# Editing a minibinder against BrxF, mutant by mutant

An aspartate in a loop of the target holds the start of the binder's first helix through backbone hydrogen bonds. Aromatic residues sit beside it, and elsewhere the site offers leucines and arginines on helices. The target is BrxF, a bacterial P-loop-containing protein of the BREX-3 system, and the binder is a 76-residue minibinder.

Target sequence: MKLLSTLIKSFNVNMDLLKKITIPIIFCSLEPRLIKLIDECKYQKLSLNLELSKTLLKKEIHNRTQFVTDEVMEIVNSKHGPIFLIDYEMLFDPRYQIDVIKLFCELSRKTQIIVKWCGTFEDNHLIFATPDYSDYHSYNINNYQIICVN

Starting binder sequence: QKLFKSRVALGFAKSFLKEAFGDDDDFDFDLDDDEFEDLLSSLVSSSSPVKSLLRELASLFDDDDEDAFKKFLDSQ

The two are predicted to dock like this:
Amino acid sequence: MKLLSTLIKSFNVNMDLLKKITIPIIFCSLEPRLIKLIDECKYQKLSLNLELSKTLLKKEIHNRTQFVTDEVMEIVNSKHGPIFLIDYEMLFDPRYQIDVIKLFCELSRKTQIIVKWCGTFEDNHLIFATPDYSDYHSYNINNYQIICVN
Amino acid sequence: QKLFKSRVALGFAKSFLKEAFGDDDDFDFDLDDDEFEDLLSSLVSSSSPVKSLLRELASLFDDDDEDAFKKFLDSQ
């Protein structure tokens, strides 16, 4: 197993990094300066909660859970240029059985992907929800090739 | 007094609030459950098409959250 994640501070993010990424950048915090940089680099905002729901509602209920990853790939591949991924909490649904961070890595192979993390970051873990939620999950960033900005 | 038992359903519902408001980057979703319910109730009460859309989208939640969300919508 080879695994190299990088944890950096927000002040270390610049246009050169955003233009040259080959692995996902996951923002655990996002400030106005970073938002302006992302926009200047022409990252397109993408809400998977909205886009994926549109395609899944067209499918029969029993077909929705098994094709979620394929639908995500199709949505992202249909975009041109770099993607700023937002509002994707539906991917964490336990019924889908998706390793969401691994999916971000797979998407990044064809498209420059940055993500606003929708949960918290603590002790090198990207955390979705809290233990009292049925869909609580924790991702050790050292298991993935990603850049985390905290 | 949580409306949703899963964080997925909460995040999903917030996405549609952002779409309904038309506001983008500045919309703050650090609302507690009561604040979120009040906001959602106001939006749903003011727009029958929004209520119908949200009810259809609830079918994408797991069964428990779908039932809870539909009951919330019906109470509006």

The structures and binding effects described here are computed, so they are plausible guesses rather than measurements. Each mutant is made from, and compared with, the best design so far, called the parent sequence. Edited positions always belong to the binder.

## 1. E to Y at position 19

Changing E to Y at position 19 leaves the prediction about level. This residue in the binder's first helix rests against target L50, and the tyrosine does the same. Either side chain apparently offers the leucine enough nonpolar surface. The mutant also loses the salt bridge from binder K2 to target D132, and it is not kept.

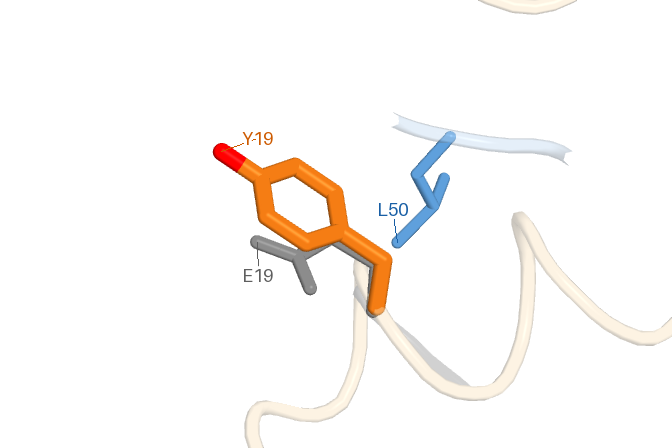
E to Y at position 19 beside target L50, with the old side chain in gray, the new one in orange and the target in blue. These views use one predicted model apiece and draw its polar contacts as dashes; a bond that most other predictions lack is treated as absent in the text.

## 2. F to I at position 16

With F to I at position 16, predicted binding is much the same. The phenylalanine, also in the first helix, lies against target L50, while the smaller isoleucine only grazes it. The ring's contact therefore seems to contribute little. The parent sequence stays.

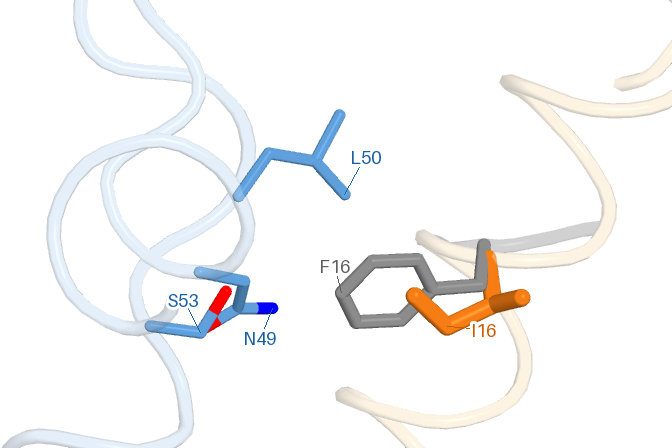
F to I at position 16, with target N49, L50 and S53.

## 3. F to K at position 12

The edit F to K at position 12 roughly ties with the parent sequence in the prediction. From the first helix, the phenylalanine meets target N49, S53 and M90. Lysine keeps only M90 and brings its positive charge near target R95. A new backbone hydrogen bond from binder G11 to target N49 may offset these drawbacks. The edit is dropped.

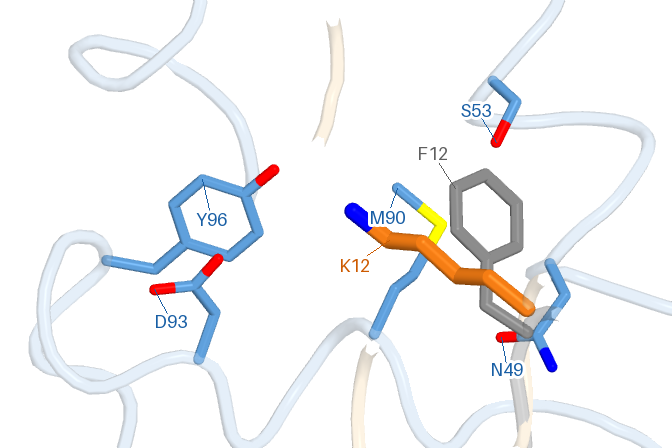
F to K at position 12, among target N49, S53, M90, D93 and Y96.

## 4. S to A at position 15

Changing S to A at position 15 gives a poorer predicted binder. This first-helix serine hydrogen-bonds to target N49 and sits against both N49 and D87. The mutant cannot be placed reliably on the target, so its contacts are unknown, but losing the hydroxyl is a plausible cause. Serine stays.

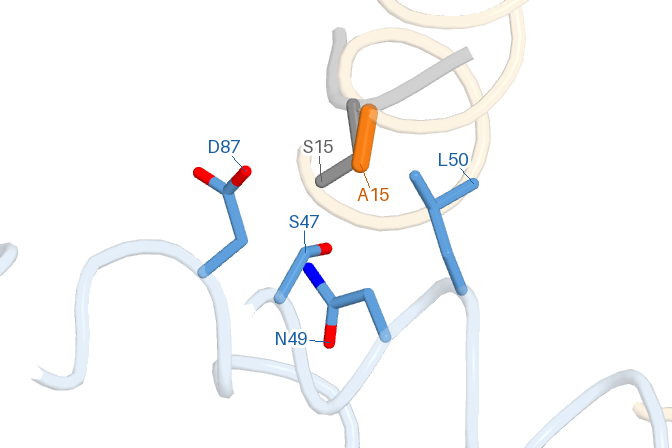
S to A at position 15, with target S47, N49, L50 and D87.

## 5. K to V at position 5

The edit K to V at position 5 makes little difference to the prediction. This loop lysine only brushes target Y133 and S134, and valine just skims Y133, so there seems little direct contact to lose. The parent sequence is retained.

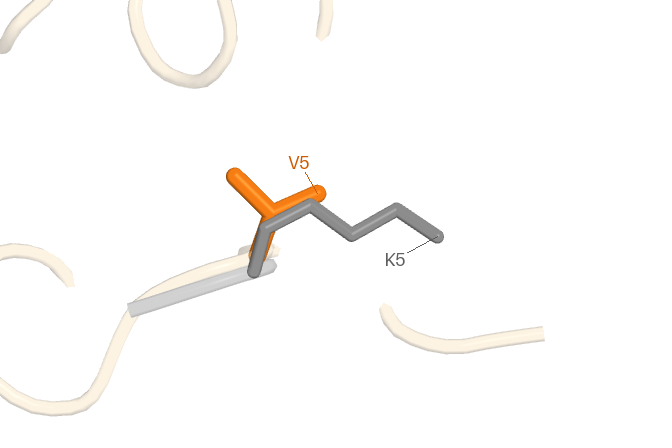
K to V at position 5, with no target residue near enough to draw.

## 6. R to K at position 7 and D to G at position 62

Combining R to K at position 7 with D to G at position 62 comes out about even in the prediction. In the first helix, lysine preserves the arginine's contacts with target F128 and A129 and its backbone hydrogen bond to D135, but gives up Y133. The loop aspartate at 62 leans on target R95, whereas glycine hardly reaches R95 or D93. Binder K2 also loses its salt bridge to target D132. These losses appear tolerable together, but neither edit is adopted.

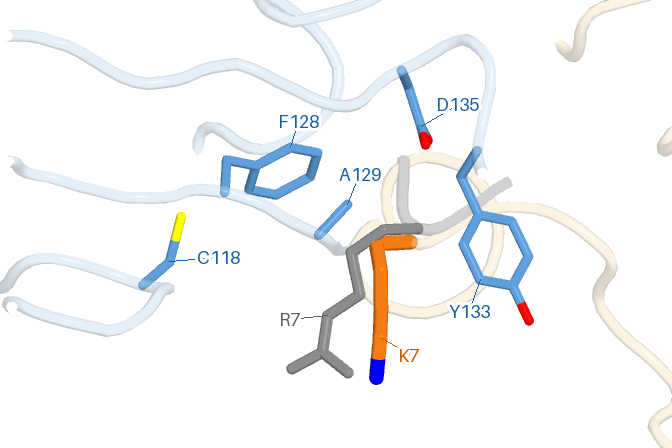
R to K at position 7, with target C118, F128, A129, Y133 and D135.

## 7. S to F at position 59

The mutant with S to F at position 59 comes out behind in the prediction. The serine, in the binder's third helix, hydrogen-bonds to target R64. Phenylalanine has no hydroxyl and needs far more room. Either difference could matter, but the mutant's placement is too uncertain to tell, and it is set aside.

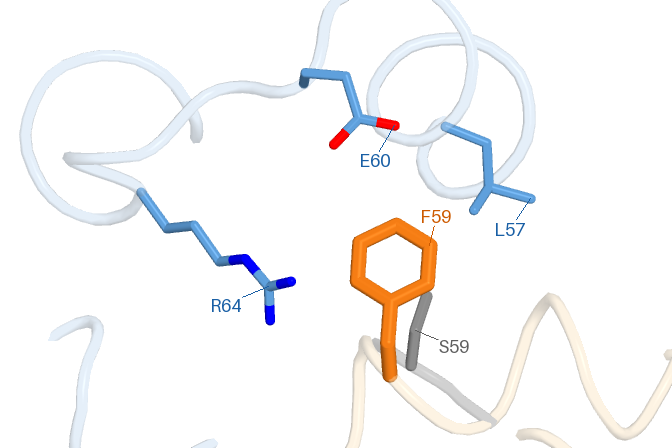
S to F at position 59, near target L57, E60 and R64.

## 8. S to K at position 6

Changing S to K at position 6 yields a far poorer predicted binder. This loop serine, just before the first helix, has only glancing contact with target Y133, S134 and D135, which does not explain so large a drop. No dependable arrangement emerges for the mutant. Perhaps a long, charged side chain cannot fit here, or serine helps start the helix, as it often does in proteins. The edit is discarded.

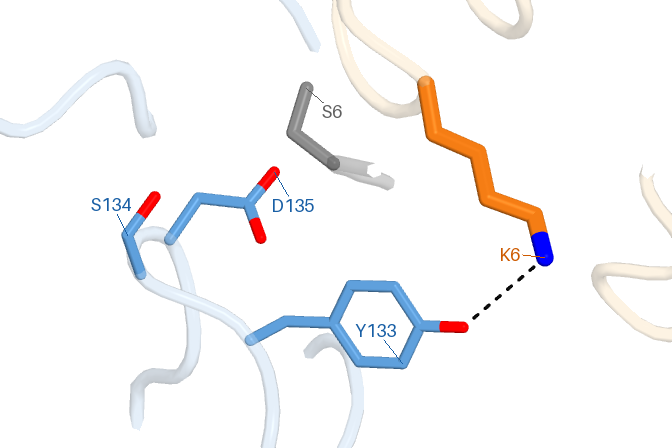
S to K at position 6, beside target Y133, S134 and D135.

## 9. V to A at position 8

With V to A at position 8, the mutant comes out far ahead in the prediction. The valine, early in the first helix, presses against target E89, M90, F92, D93, F128 and D135. Alanine keeps just the backbone hydrogen bond to D135.

Lost contacts do not by themselves explain a gain. One reading is that the branched valine crowds a tight, partly acidic spot, and a methyl group lets the helix settle. Alanine also favors helices more than valine does. This mutant becomes the parent sequence.

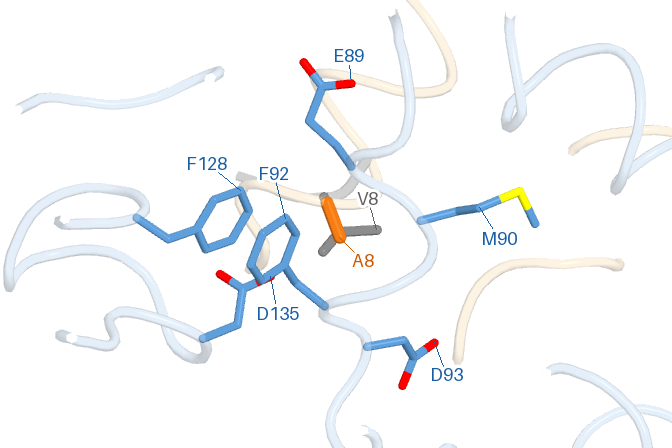
V to A at position 8, among target E89, M90, F92, D93, F128 and D135.

## 10. E to F at position 19 and L to Q at position 60

Pairing E to F at position 19 with L to Q at position 60 makes a much poorer predicted binder. Position 19 still touches target L50. In the third helix, the leucine nestles among target S53, L56, L57 and R64, and glutamine loses all of this, keeping only the backbone hydrogen bond to R95. The bond from binder S59 to target R64 also disappears. A polar amide probably suits this leucine-rich patch badly, although the pair does not isolate either edit. Both are dropped.

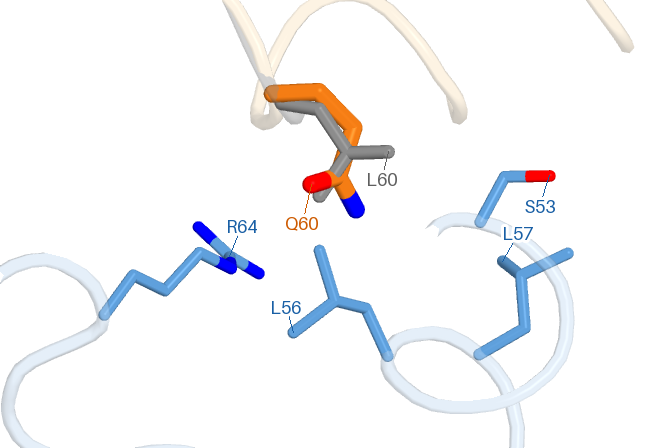
L to Q at position 60, with target S53, L56, L57 and R64.

## 11. S to T at position 15 and D to S at position 62

Together, S to T at position 15 and D to S at position 62 fall behind in the prediction. Threonine keeps the hydrogen bond to target N49 and the contacts with N49 and D87, and it also reaches L50. Serine at 62 trades the aspartate's contact with target R95 for a faint touch of R95 and D93. Added bulk at 15 or the loss of a negative charge near the arginine could be responsible. Neither edit is kept.

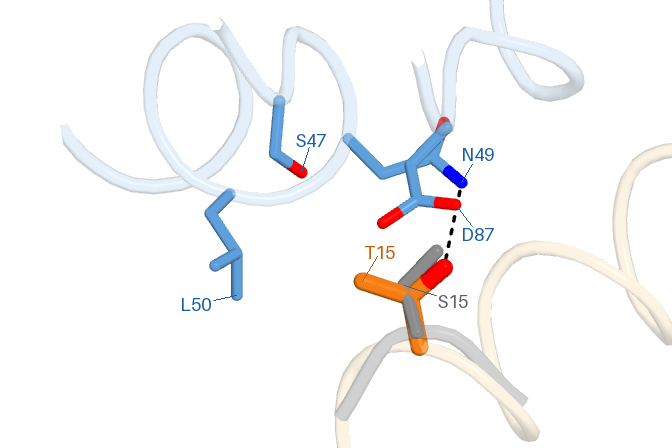
S to T at position 15, with target S47, N49, L50 and D87.

## 12. K to R at position 2

Changing K to R at position 2 leaves predicted binding essentially unchanged. In the parent sequence, this loop lysine forms a salt bridge with target D132, hydrogen-bonds to its backbone and lies against Y133. Arginine does all this and fits more snugly against D132, while binder E56 gains contact with target L57. Either positive side chain seems adequate, and lysine stays.

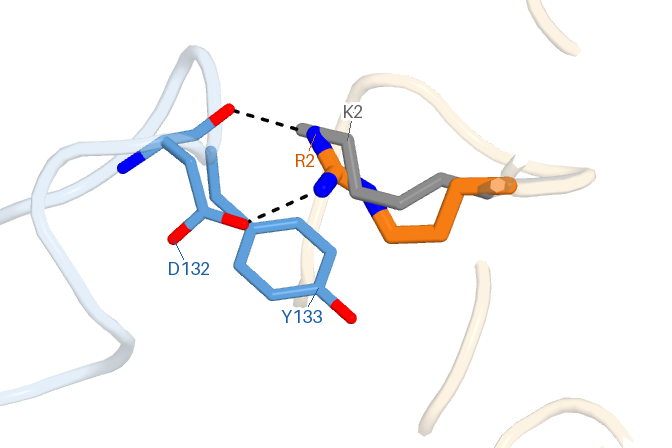
K to R at position 2, beside target D132 and Y133.

## 13. K to A at position 5

The mutant with K to A at position 5 is a poorer predicted binder. In the current parent sequence, the backbone here hydrogen-bonds with target S134, and alanine preserves that bonding, so the contacts do not explain the result. Valine is tolerated in the starting design, which cautions against simply blaming the lost charge. Lysine is retained.

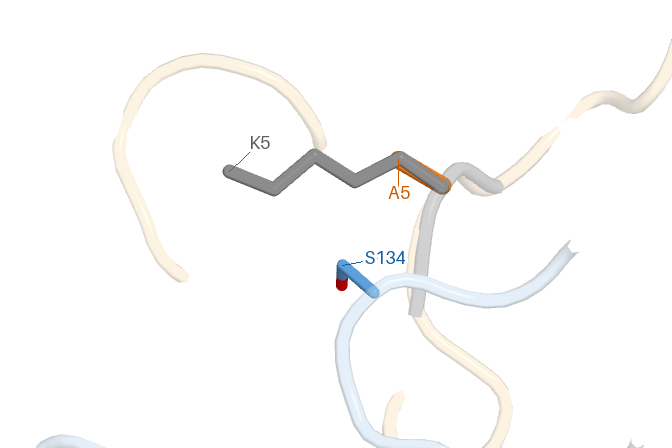
K to A at position 5, next to target S134.

## 14. F to L at position 61

The mutant with F to L at position 61 is a better predicted binder. Both side chains, in the loop after the third helix, scarcely reach target R95. Elsewhere, binder E56 gains contact with target L57, but that also happens in mutant 12 without benefit. The cause is unclear, though leucine may let the neighboring helix sit more comfortably. The edit joins A8 in the parent sequence.

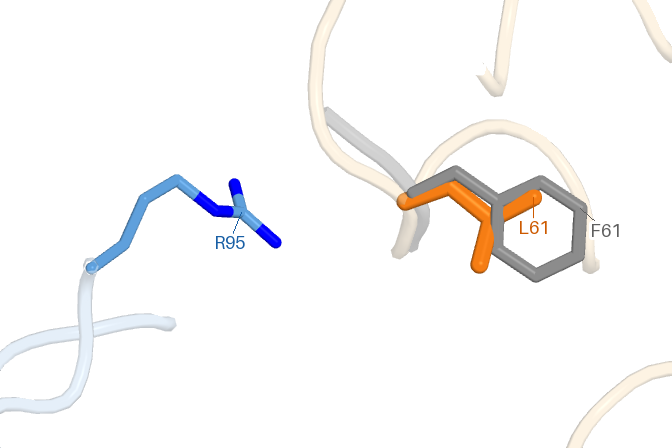
F to L at position 61, near target R95.

## 15. L to K at position 60

Changing L to K at position 60 puts the mutant far behind in the prediction. Lysine only grazes target S53 and L56, losing the leucine's contacts with L57 and R64 and its backbone bond to R95. Binder F16, E56 and S59 also lose their respective holds on target L50, L57 and R64, although binder S15 now meets target L50. Lysine and glutamine both give up the packing here, which suggests that this patch needs a nonpolar partner. Leucine stays.

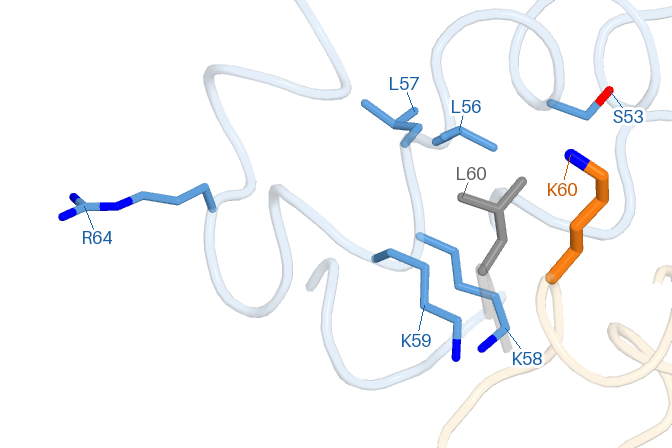
L to K at position 60, with target S53, L56, L57, K58, K59 and R64.

## 16. K to R at position 2

On the parent sequence that now carries L61, K to R at position 2 is again about level in the prediction. Both residues form a salt bridge with target D132 and rest against D132 and Y133. Arginine adds a hydrogen bond to the D132 backbone, apparently to little effect, and the parent sequence stands.

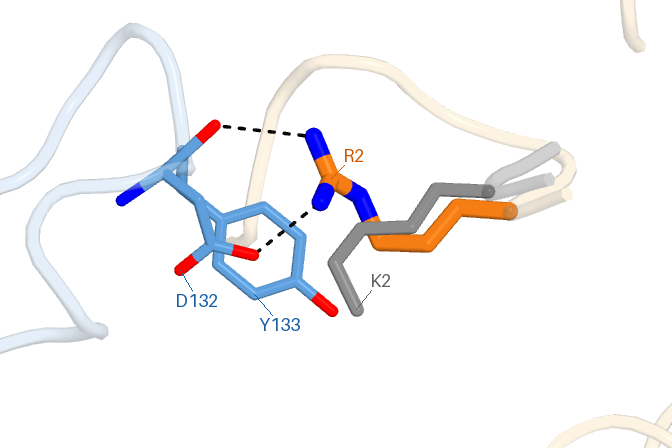
K to R at position 2, with target D132 and Y133.

## 17. K to R at position 2 and F to H at position 16

Combining K to R at position 2 with F to H at position 16 comes out ahead in the prediction. Arginine keeps the salt bridge to target D132 and the contact with Y133, and it bonds to the D132 backbone. The phenylalanine at 16 simply lies against target N49 and L50. Histidine still touches L50 but also hydrogen-bonds to the N49 backbone and to S53. Binder D28 gains a salt bridge with target K45.

The arginine edit alone changes little on this same parent sequence, so the difference points to histidine, whose ring nitrogens plausibly suit the polar groups around L50. Whether it would help without R2 is untested. Both edits are carried forward.

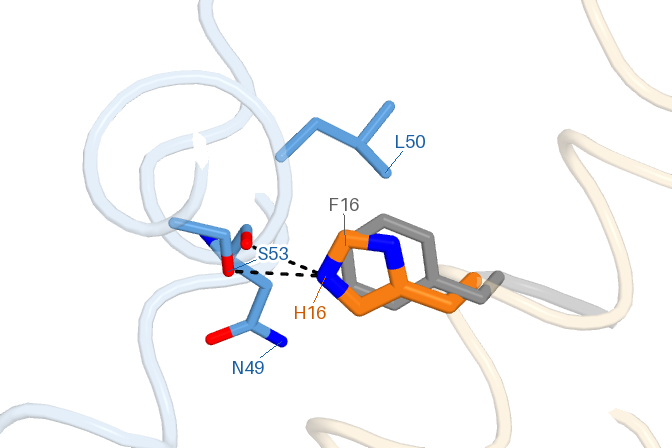
F to H at position 16, with target N49, L50 and S53.

## The resulting design

Mutant 17 is the best design overall and a far better predicted binder than the start, with a confidently modelled interface. It carries K to R at position 2, V to A at position 8, F to H at position 16 and F to L at position 61.

Final binder sequence: QRLFKSRAALGFAKSHLKEAFGDDDDFDFDLDDDEFEDLLSSLVSSSSPVKSLLRELASLLDDDDEDAFKKFLDSQ

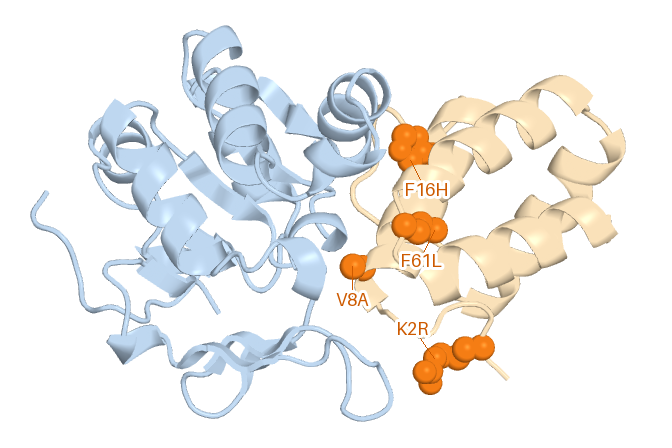
The whole final complex, with the target in pale blue, the binder in pale orange and the side chains that differ from the start as orange spheres.

## What BrxF wants from a binder

Where the first helix begins, the predictions favor small side chains: alanine over valine at position 8, and serine over lysine at position 6. Backbone hydrogen bonds tie binder positions 5, 7 and 8 to target S134 and D135. Lysine and arginine both appear acceptable at positions 2 and 7.

Further along that helix, the predictions favor compact hydrogen-bonding groups, with serine at 15 for target N49 and histidine at 16, modelled alongside R2, for target N49 and S53. Positions 12 and 19 tolerate the single edits tried.

On the third helix, they favor nonpolar leucine at 60 against target L56 and L57, and serine at 59 for target R64. Leucine is also preferred to phenylalanine at 61, for reasons the contacts leave open.

The edits most clearly to avoid are lysine at 6 or 60, followed by alanine at 5 or 15 and phenylalanine at 59. Glutamine at 60 is suspect too, though it is tested only in a pair.